Researcher: This site on an HTH gntR-type domain-containing protein offers an exposed strand edge beside a helix that mixes greasy and charged side chains. How does a minibinder satisfy both?

The target sequence is: MLIEIDFNSDEAIYIQLRNQIILGIATSMFQEGDSLPSVRQLAETIGVNMHTVNKAYAVLKQEGFISLDKRRGAVICVDIDKIKALEEMREQLRLVLAKGCCKNITREEVHVLVDDIFDTYSVILRKADTERFY

The starting binder is: MEVKEITAAEKEELSKKKQRLRLIIGENFMIGPRYISDGLWLFVIYDENAGDGDDLDAKFKYYEVSNASEEEAEKLMEAIKEELSQ

Structure prediction before any mutation:
């Protein structure tokens, strides 16, 4: 499984790490229940301060993509709250689409972009959903 | 291509340049090749199975890789990945 970090990017390192983990889940490179490296292990391997990795993991937990367990460490655990996820998505799309409209990006062009992006993702049944719904 | 094991202190000195990093995560290992300058790479390798079970420092090894193209560094990375996957 591959993660890429660009130290020369304007984007903060913890955001890059967070984004790479989310994309790894969406593309099935990370699976539910997989363990992530410890904060110390990852910070040493990529050459960043432990605070940077802690911040990435804290954001991932807050957003419902991992759990933090004293014994197991960071584990992929997606909290499926569809109503909350749709509300959050709507707010982010509002600004993204407003910027697009300002630059004359059409509705049809947006739909093509959405379809192209979804074609790169996998759908994985979550354990909690499977146990509830057969 | 020359590969030289270096100390943690030498690794920290090489790490001062901001560069692009690739990170490979396996079940019991991590491989972090870092481009430093033309032909020069730093490889940080974590192996869970190395040393005593609780001594984290014993699980890390650092290598300076010199006179290596990107293609040669990728081949070295894949060779290390295959060895650590066994």

Modeller: All structures and binding outcomes here are computed, not measured. The binder's second strand pairs with the target's backbone from Met1 to Phe7, while its sheet and first helix meet the target's Arg40 to Ile46. Every mutation is in the binder, and each trial is compared with the baseline, the best design so far.

Researcher: Do Ser15 to Asn and Gly32 to Ala improve binding?

Modeller: Yes, predicted binding improves greatly. In the first helix, Ser15 has no steady contact, whereas Asn hydrogen-bonds to the backbone of target Gly47. In the third strand, alanine's methyl rests on target Thr45, which glycine only grazes. Binder Lys18 and Gln19 also gain hydrogen bonds to target Gly47 and Asn8, though Leu23 and Phe60 lose some packing. Either mutation could be responsible, and both enter the baseline.

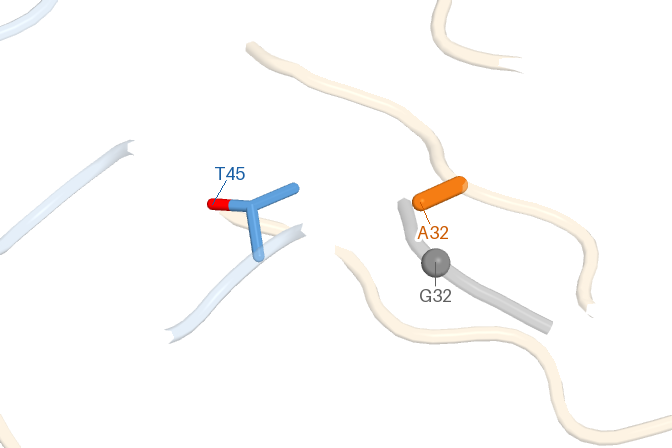
Gly32 to Ala near target Thr45, with old side chains gray, new ones orange and target residues blue. Dashes in these pictures mark polar contacts in a single prediction; the text counts only contacts that most of the models share.

Researcher: Does binding rise with Glu2 to Ile and Leu56 to Glu?

Modeller: No, it stays flat in the prediction. Position 2, in the first strand, makes no steady contact either way. Loop residue Leu56 lies against target Arg40, while Glu only brushes target Gln41 and forms no salt bridge. The baseline stands.

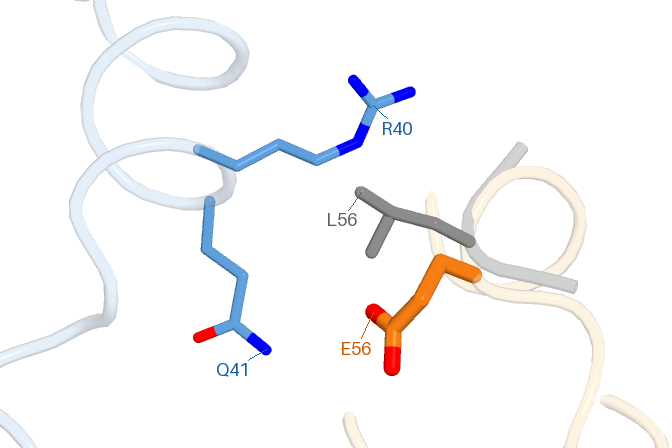
Leu56 to Glu beside target Arg40 and Gln41.

Researcher: Should I prioritize Leu56 to Glu with Glu70 to Asp?

Modeller: There is no particular reason to, as predicted binding is unchanged. Glu56 skims target Arg40 and Gln41, and position 70, in the second helix, has no lasting contact. Binder Ile25 slips off target Met1 at no apparent cost.

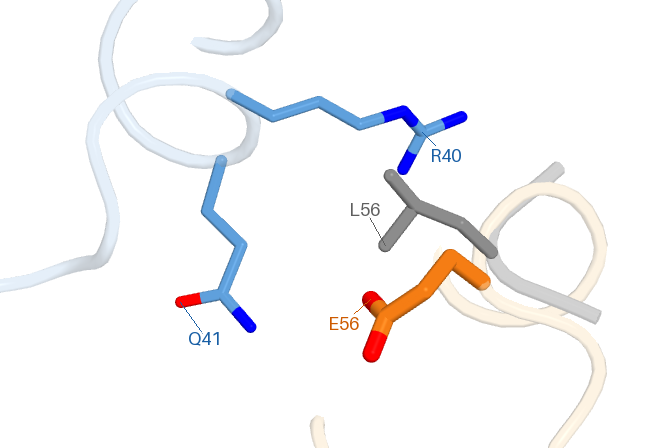
Leu56 to Glu, with target Arg40 and Gln41.

Researcher: Which way do Arg20 to Trp and Leu23 to Asn push binding?

Modeller: Steeply downward in the prediction, with no reliable bound arrangement. Both sit in the pairing strand. Arg20 hardly reaches the target, but Leu23 pairs with the backbone of target Ile3 and nestles against Ile3 and Ile46. A polar amide probably suits that greasy patch poorly, though the bulky tryptophan may contribute.

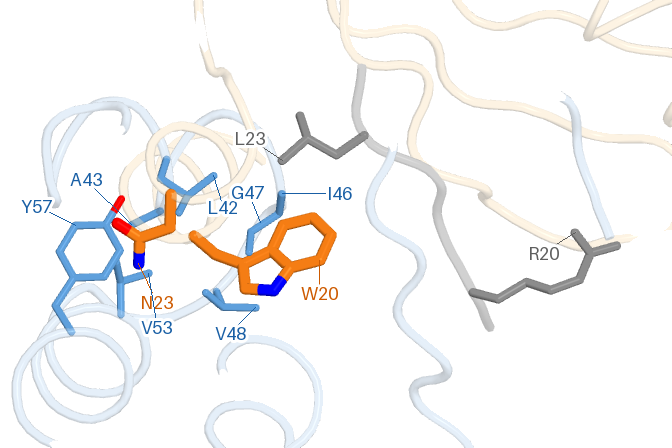
Leu23 to Asn and Arg20 to Trp overlaid on the baseline's pose, with target residues including Leu42, Ile46 and Val48.

Researcher: Do Ile25 to Gln and Phe60 to Met make the association less stable?

Modeller: Yes, it is predicted to be less stable. In the pairing strand, Gln25 keeps isoleucine's backbone bond to target Met1 and its packing on Met1 and Pro37, but loses target Phe30. In the fifth strand, Met60 retains target Glu44 but loses Thr45. Thinner nonpolar coverage is a plausible cause, even though binder Leu56 now reaches Glu44.

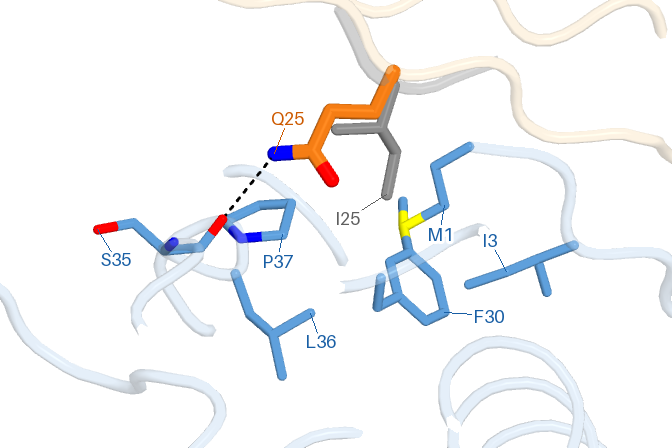
Ile25 to Gln among target residues including Met1, Phe30 and Pro37.

Researcher: Is binding improved by Gln19 to Leu, Arg22 to Phe and Leu23 to Ile?

Modeller: No, predicted binding declines sharply. The backbone pairing survives, but Leu19 cannot make glutamine's hydrogen bond to target Asn8, and Phe22 loses arginine's salt bridge to target Glu4, which binder Arg20 picks up. Ile23 keeps leucine's partners, while binder Ile25 loses its packing on target Met1. The lost polar contacts may matter, as may isoleucine's different branching.

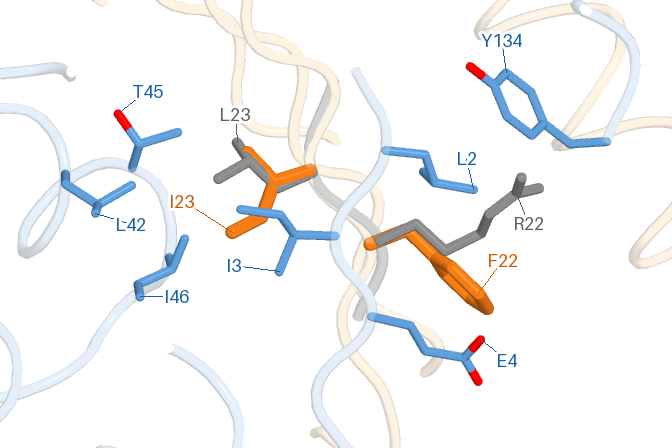
Leu23 to Ile and Arg22 to Phe near target Leu2, Ile3, Glu4 and Ile46.

Researcher: Does binding rise after Arg22 to Tyr and Ile25 to Val?

Modeller: No, it is predicted to fall. Tyr22 still lies on target Leu2 and Glu4 but has no charge for the salt bridge. The shorter Val25 keeps its backbone bond and target Pro37, but no longer packs against target Met1 or Phe30. Both positions have now featured twice in weaker predictions, though never alone.

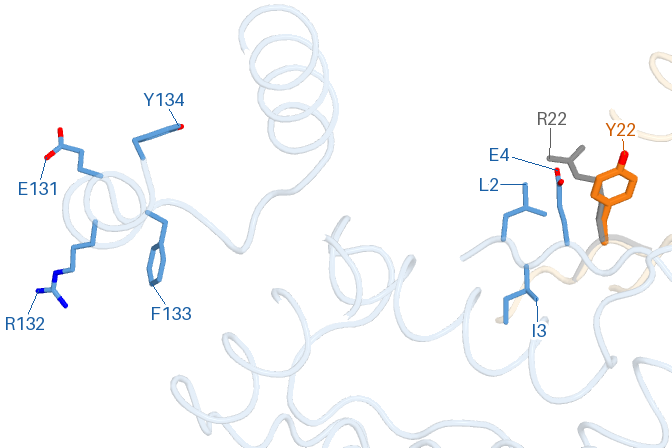
Arg22 to Tyr near target Leu2, Ile3, Glu4 and Glu131 to Tyr134.

Researcher: Should I prioritize Arg34 to Ile with Glu78 to Gln?

Modeller: Yes, predicted binding rises. Arg34, in the third strand, hydrogen-bonds to the backbone of target Glu44 and Thr45 and leans on Ile46, whereas Ile34 merely grazes Thr45. Position 78, in the second helix, has no steady contact. The contacts do not explain the gain, although isoleucine generally suits strands. Both mutations join the baseline.

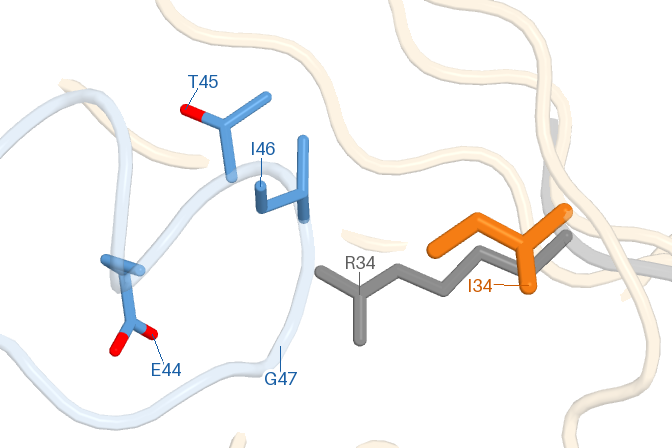
Arg34 to Ile beside target Glu44 to Gly47.

Researcher: On this baseline, which way do Leu56 to Glu and Glu70 to Asp push binding?

Modeller: Nowhere; predicted binding stays put. Glu56 again trades packing on target Arg40 for a glancing touch of Arg40 and Gln41, and Asp70 makes no steady contact. Nearby opposite charges need not form a salt bridge.

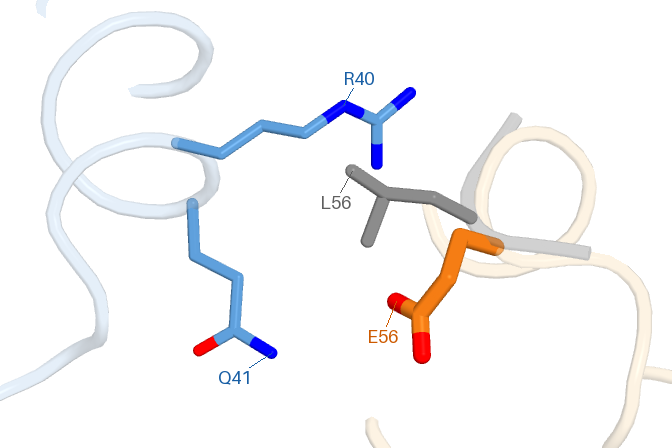
Leu56 to Glu next to target Arg40 and Gln41.

Researcher: Do Lys18 to Val, Leu23 to Ala and Val44 to Ser destabilize the association?

Modeller: Yes, it is predicted to be far less stable, and no convincing complex emerges. In the baseline, loop residue Lys18 lies on target Phe7 and bonds to the Gly47 backbone, Leu23 covers target Ile3 and Ile46, and fourth-strand Val44 meets target Thr45. Each replacement offers less nonpolar surface or reach, so the blame cannot be assigned to one.

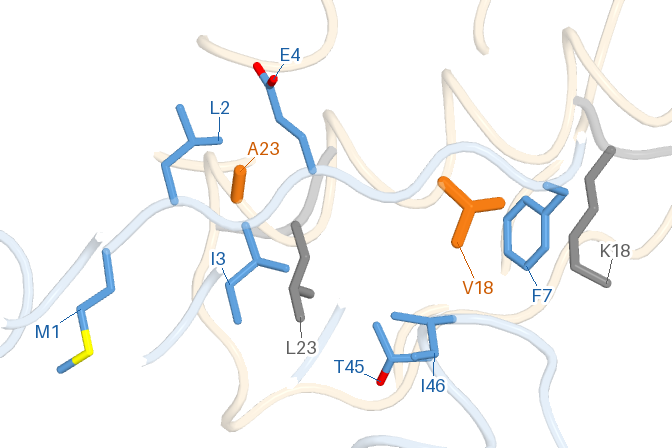
Leu23 to Ala and Lys18 to Val overlaid on the baseline's pose, with target residues including Ile3, Phe7 and Ile46.

Researcher: Do Asn15 to Ser and Leu56 to Tyr improve binding?

Modeller: No, predicted binding is on a par. Ser15 gives up the hydrogen bond to target Gly47, while Tyr56 keeps the packing on target Arg40 and adds bonds to the Arg40 and Gln41 backbone. Binder Lys11 gains a backbone bond to target Glu44, and Phe60 leaves target Thr45. These shifts may cancel, or Asn15 may matter little. The baseline stays.

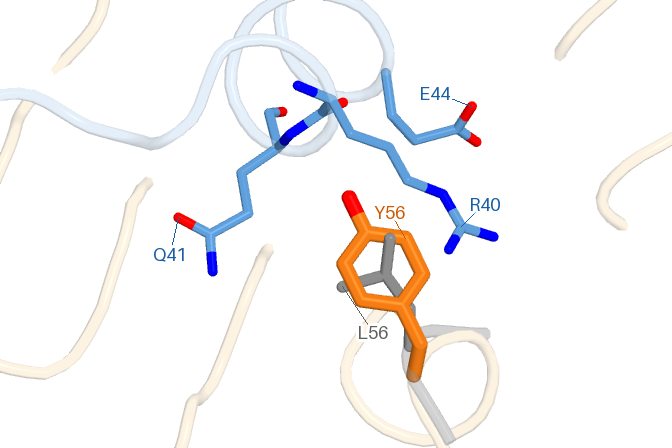
Leu56 to Tyr near target Arg40, Gln41 and Glu44.

Researcher: Does binding rise with Glu2 to Ile, Lys17 to Arg and Tyr35 to Leu?

Modeller: No, the prediction stays flat. These positions, in the first strand, first helix and third strand respectively, have no steady contact before or after.

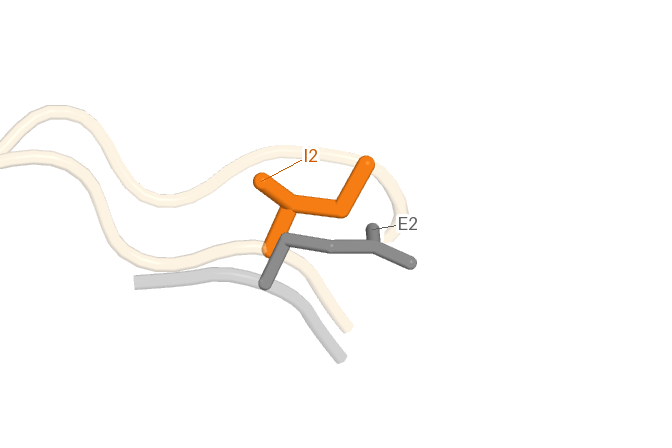
Glu2 to Ile, with no target residue close enough to draw.

Researcher: Should I prioritize Lys11 to Gln with Leu21 to Ile?

Modeller: No, deprioritize it; predicted binding falls. In the first helix, neutral Gln11 loses lysine's salt bridge to target Glu44. In the pairing strand, Ile21 keeps the backbone bond to target Ile5 and the packing on Phe7 and Ile46, but no longer packs against Ile5. Binder Asn15 also loses its bond to target Gly47. These losses seem to outweigh binder Glu12 moving away from the like charge of Glu44.

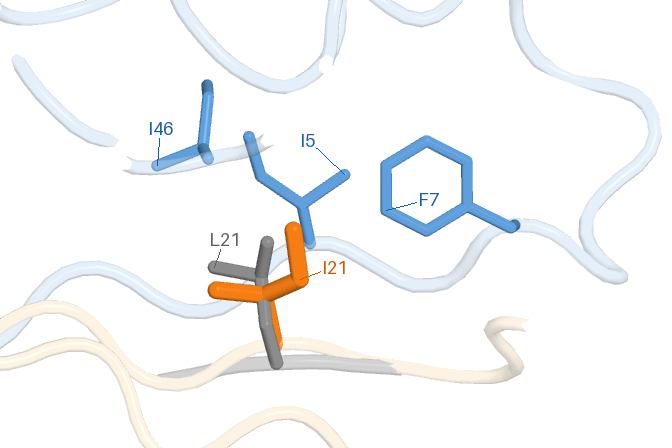
Leu21 to Ile among target Ile5, Phe7 and Ile46.

Researcher: In which direction do Lys18 to Glu and Tyr62 to Pro push binding?

Modeller: Far downward in the prediction, leaving no dependable binding geometry. Glutamate cannot donate lysine's hydrogen bond to the backbone of target Gly47. Proline lacks the hydroxyl that Tyr62 offers target Glu44, and may distort the binder's fifth strand. Either could account for it.

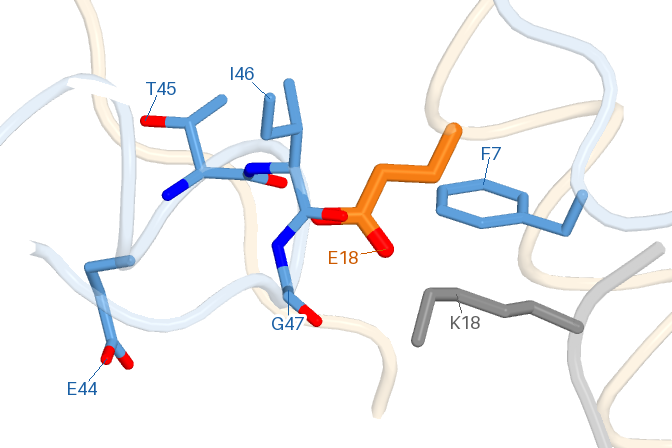
Lys18 to Glu overlaid on the baseline's pose, near target Phe7 and Glu44 to Gly47.

Researcher: Do Lys4 to Arg, Pro33 to Lys and Met77 to Gln make the association less stable?

Modeller: No, it is predicted to become more stable. None of these positions, in the first strand, third strand and second helix, steadily touches the target. Elsewhere, binder Lys11 gains a bond to the backbone of target Glu44, and binder Met30 reaches target Leu42. Removing a strand proline may help the sheet settle, but that is an inference. All three enter the baseline.

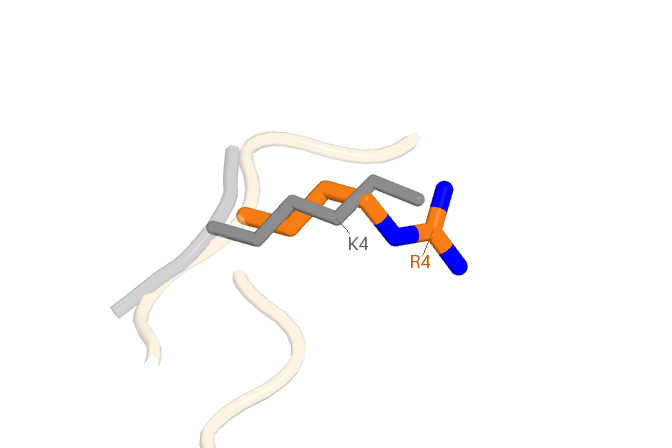
Lys4 to Arg, with no target residue within drawing range.

Researcher: Is binding improved by Lys11 to Arg and Tyr62 to Leu?

Modeller: No, predicted binding is on a par. Arg11 keeps both links to target Glu44 and adds a bond to the Thr45 backbone, while Leu62 loses tyrosine's bond to Glu44. Binder Ile25 gains packing as Asn15 and Leu23 lose some. The tyrosine's bond appears dispensable, at least alongside Arg11, and the baseline holds.

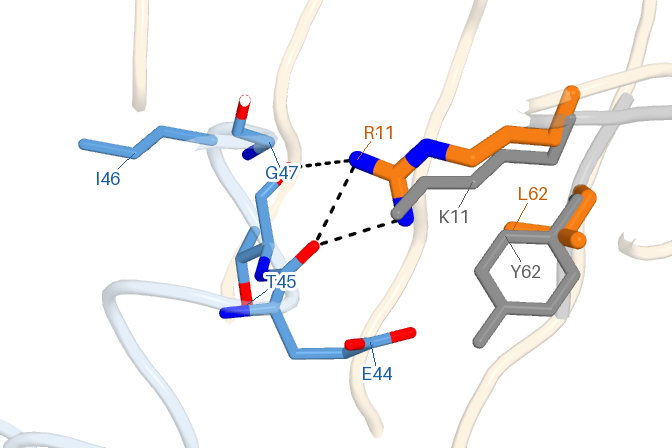
Lys11 to Arg and Tyr62 to Leu beside target Glu44 to Gly47.

Researcher: Does binding rise after Glu2 to Ile, Leu56 to Glu and Glu82 to Lys?

Modeller: No, it stays flat in the prediction. Position 2 and second-helix position 82 make no steady contact, and Glu56 again only skims target Arg40 and Gln41. Binder Phe60 leaves target Thr45 without evident cost.

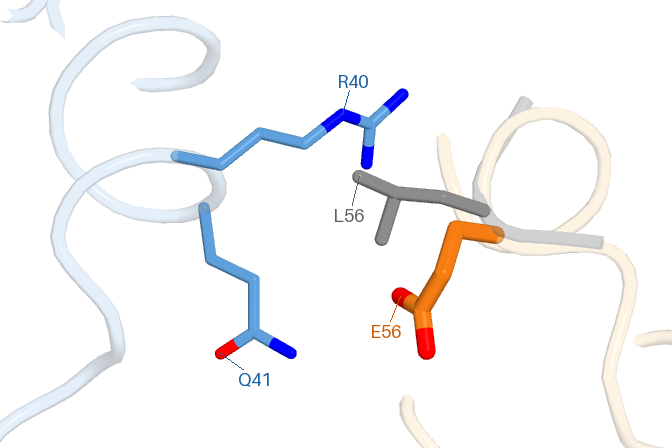
Leu56 to Glu alongside target Arg40 and Gln41.

Researcher: Which design comes out best overall?

Modeller: The one carrying Lys4 to Arg, Ser15 to Asn, Gly32 to Ala, Pro33 to Lys, Arg34 to Ile, Met77 to Gln and Glu78 to Gln. It is predicted to bind far better than the start, with a confidently modelled interface.

Its sequence is: MEVREITAAEKEELNKKKQRLRLIIGENFMIAKIYISDGLWLFVIYDENAGDGDDLDAKFKYYEVSNASEEEAEKLQQAIKEELSQ

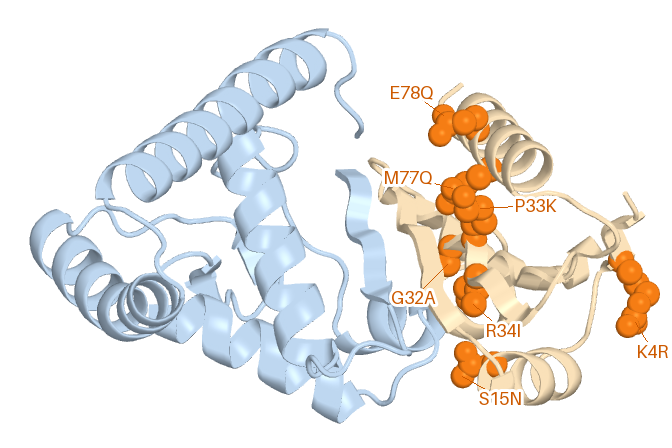
The final complex, with the target pale blue, the binder pale orange and side chains that differ from the start as orange spheres.

Researcher: What does this target want from a binder?

Modeller: Mutations came in groups, so single-position preferences are inferences. The predictions favor a strand paired with the target's Met1 to Phe7, with binder Leu21, Leu23 and Ile25 covering the greasy surface of target Met1, Ile3, Ile5, Phe7, Pro37 and Ile46. Around that core, they favor binder Arg22 opposite target Glu4, a positive side chain at binder position 11 opposite target Glu44, and hydrogen bonds from binder Lys18 and Gln19 to target Gly47 and Asn8.

Over the target's helix, they favor nonpolar cover of Thr45 from binder Met30, Ala32, Val44 and Phe60. Binder position 56 tolerates varied chemistry, and changes that add no direct contact can still help. They argue against shrinking, rebranching or making polar the core side chains, removing the positive charges that face the target's glutamates, and putting proline in the sheet.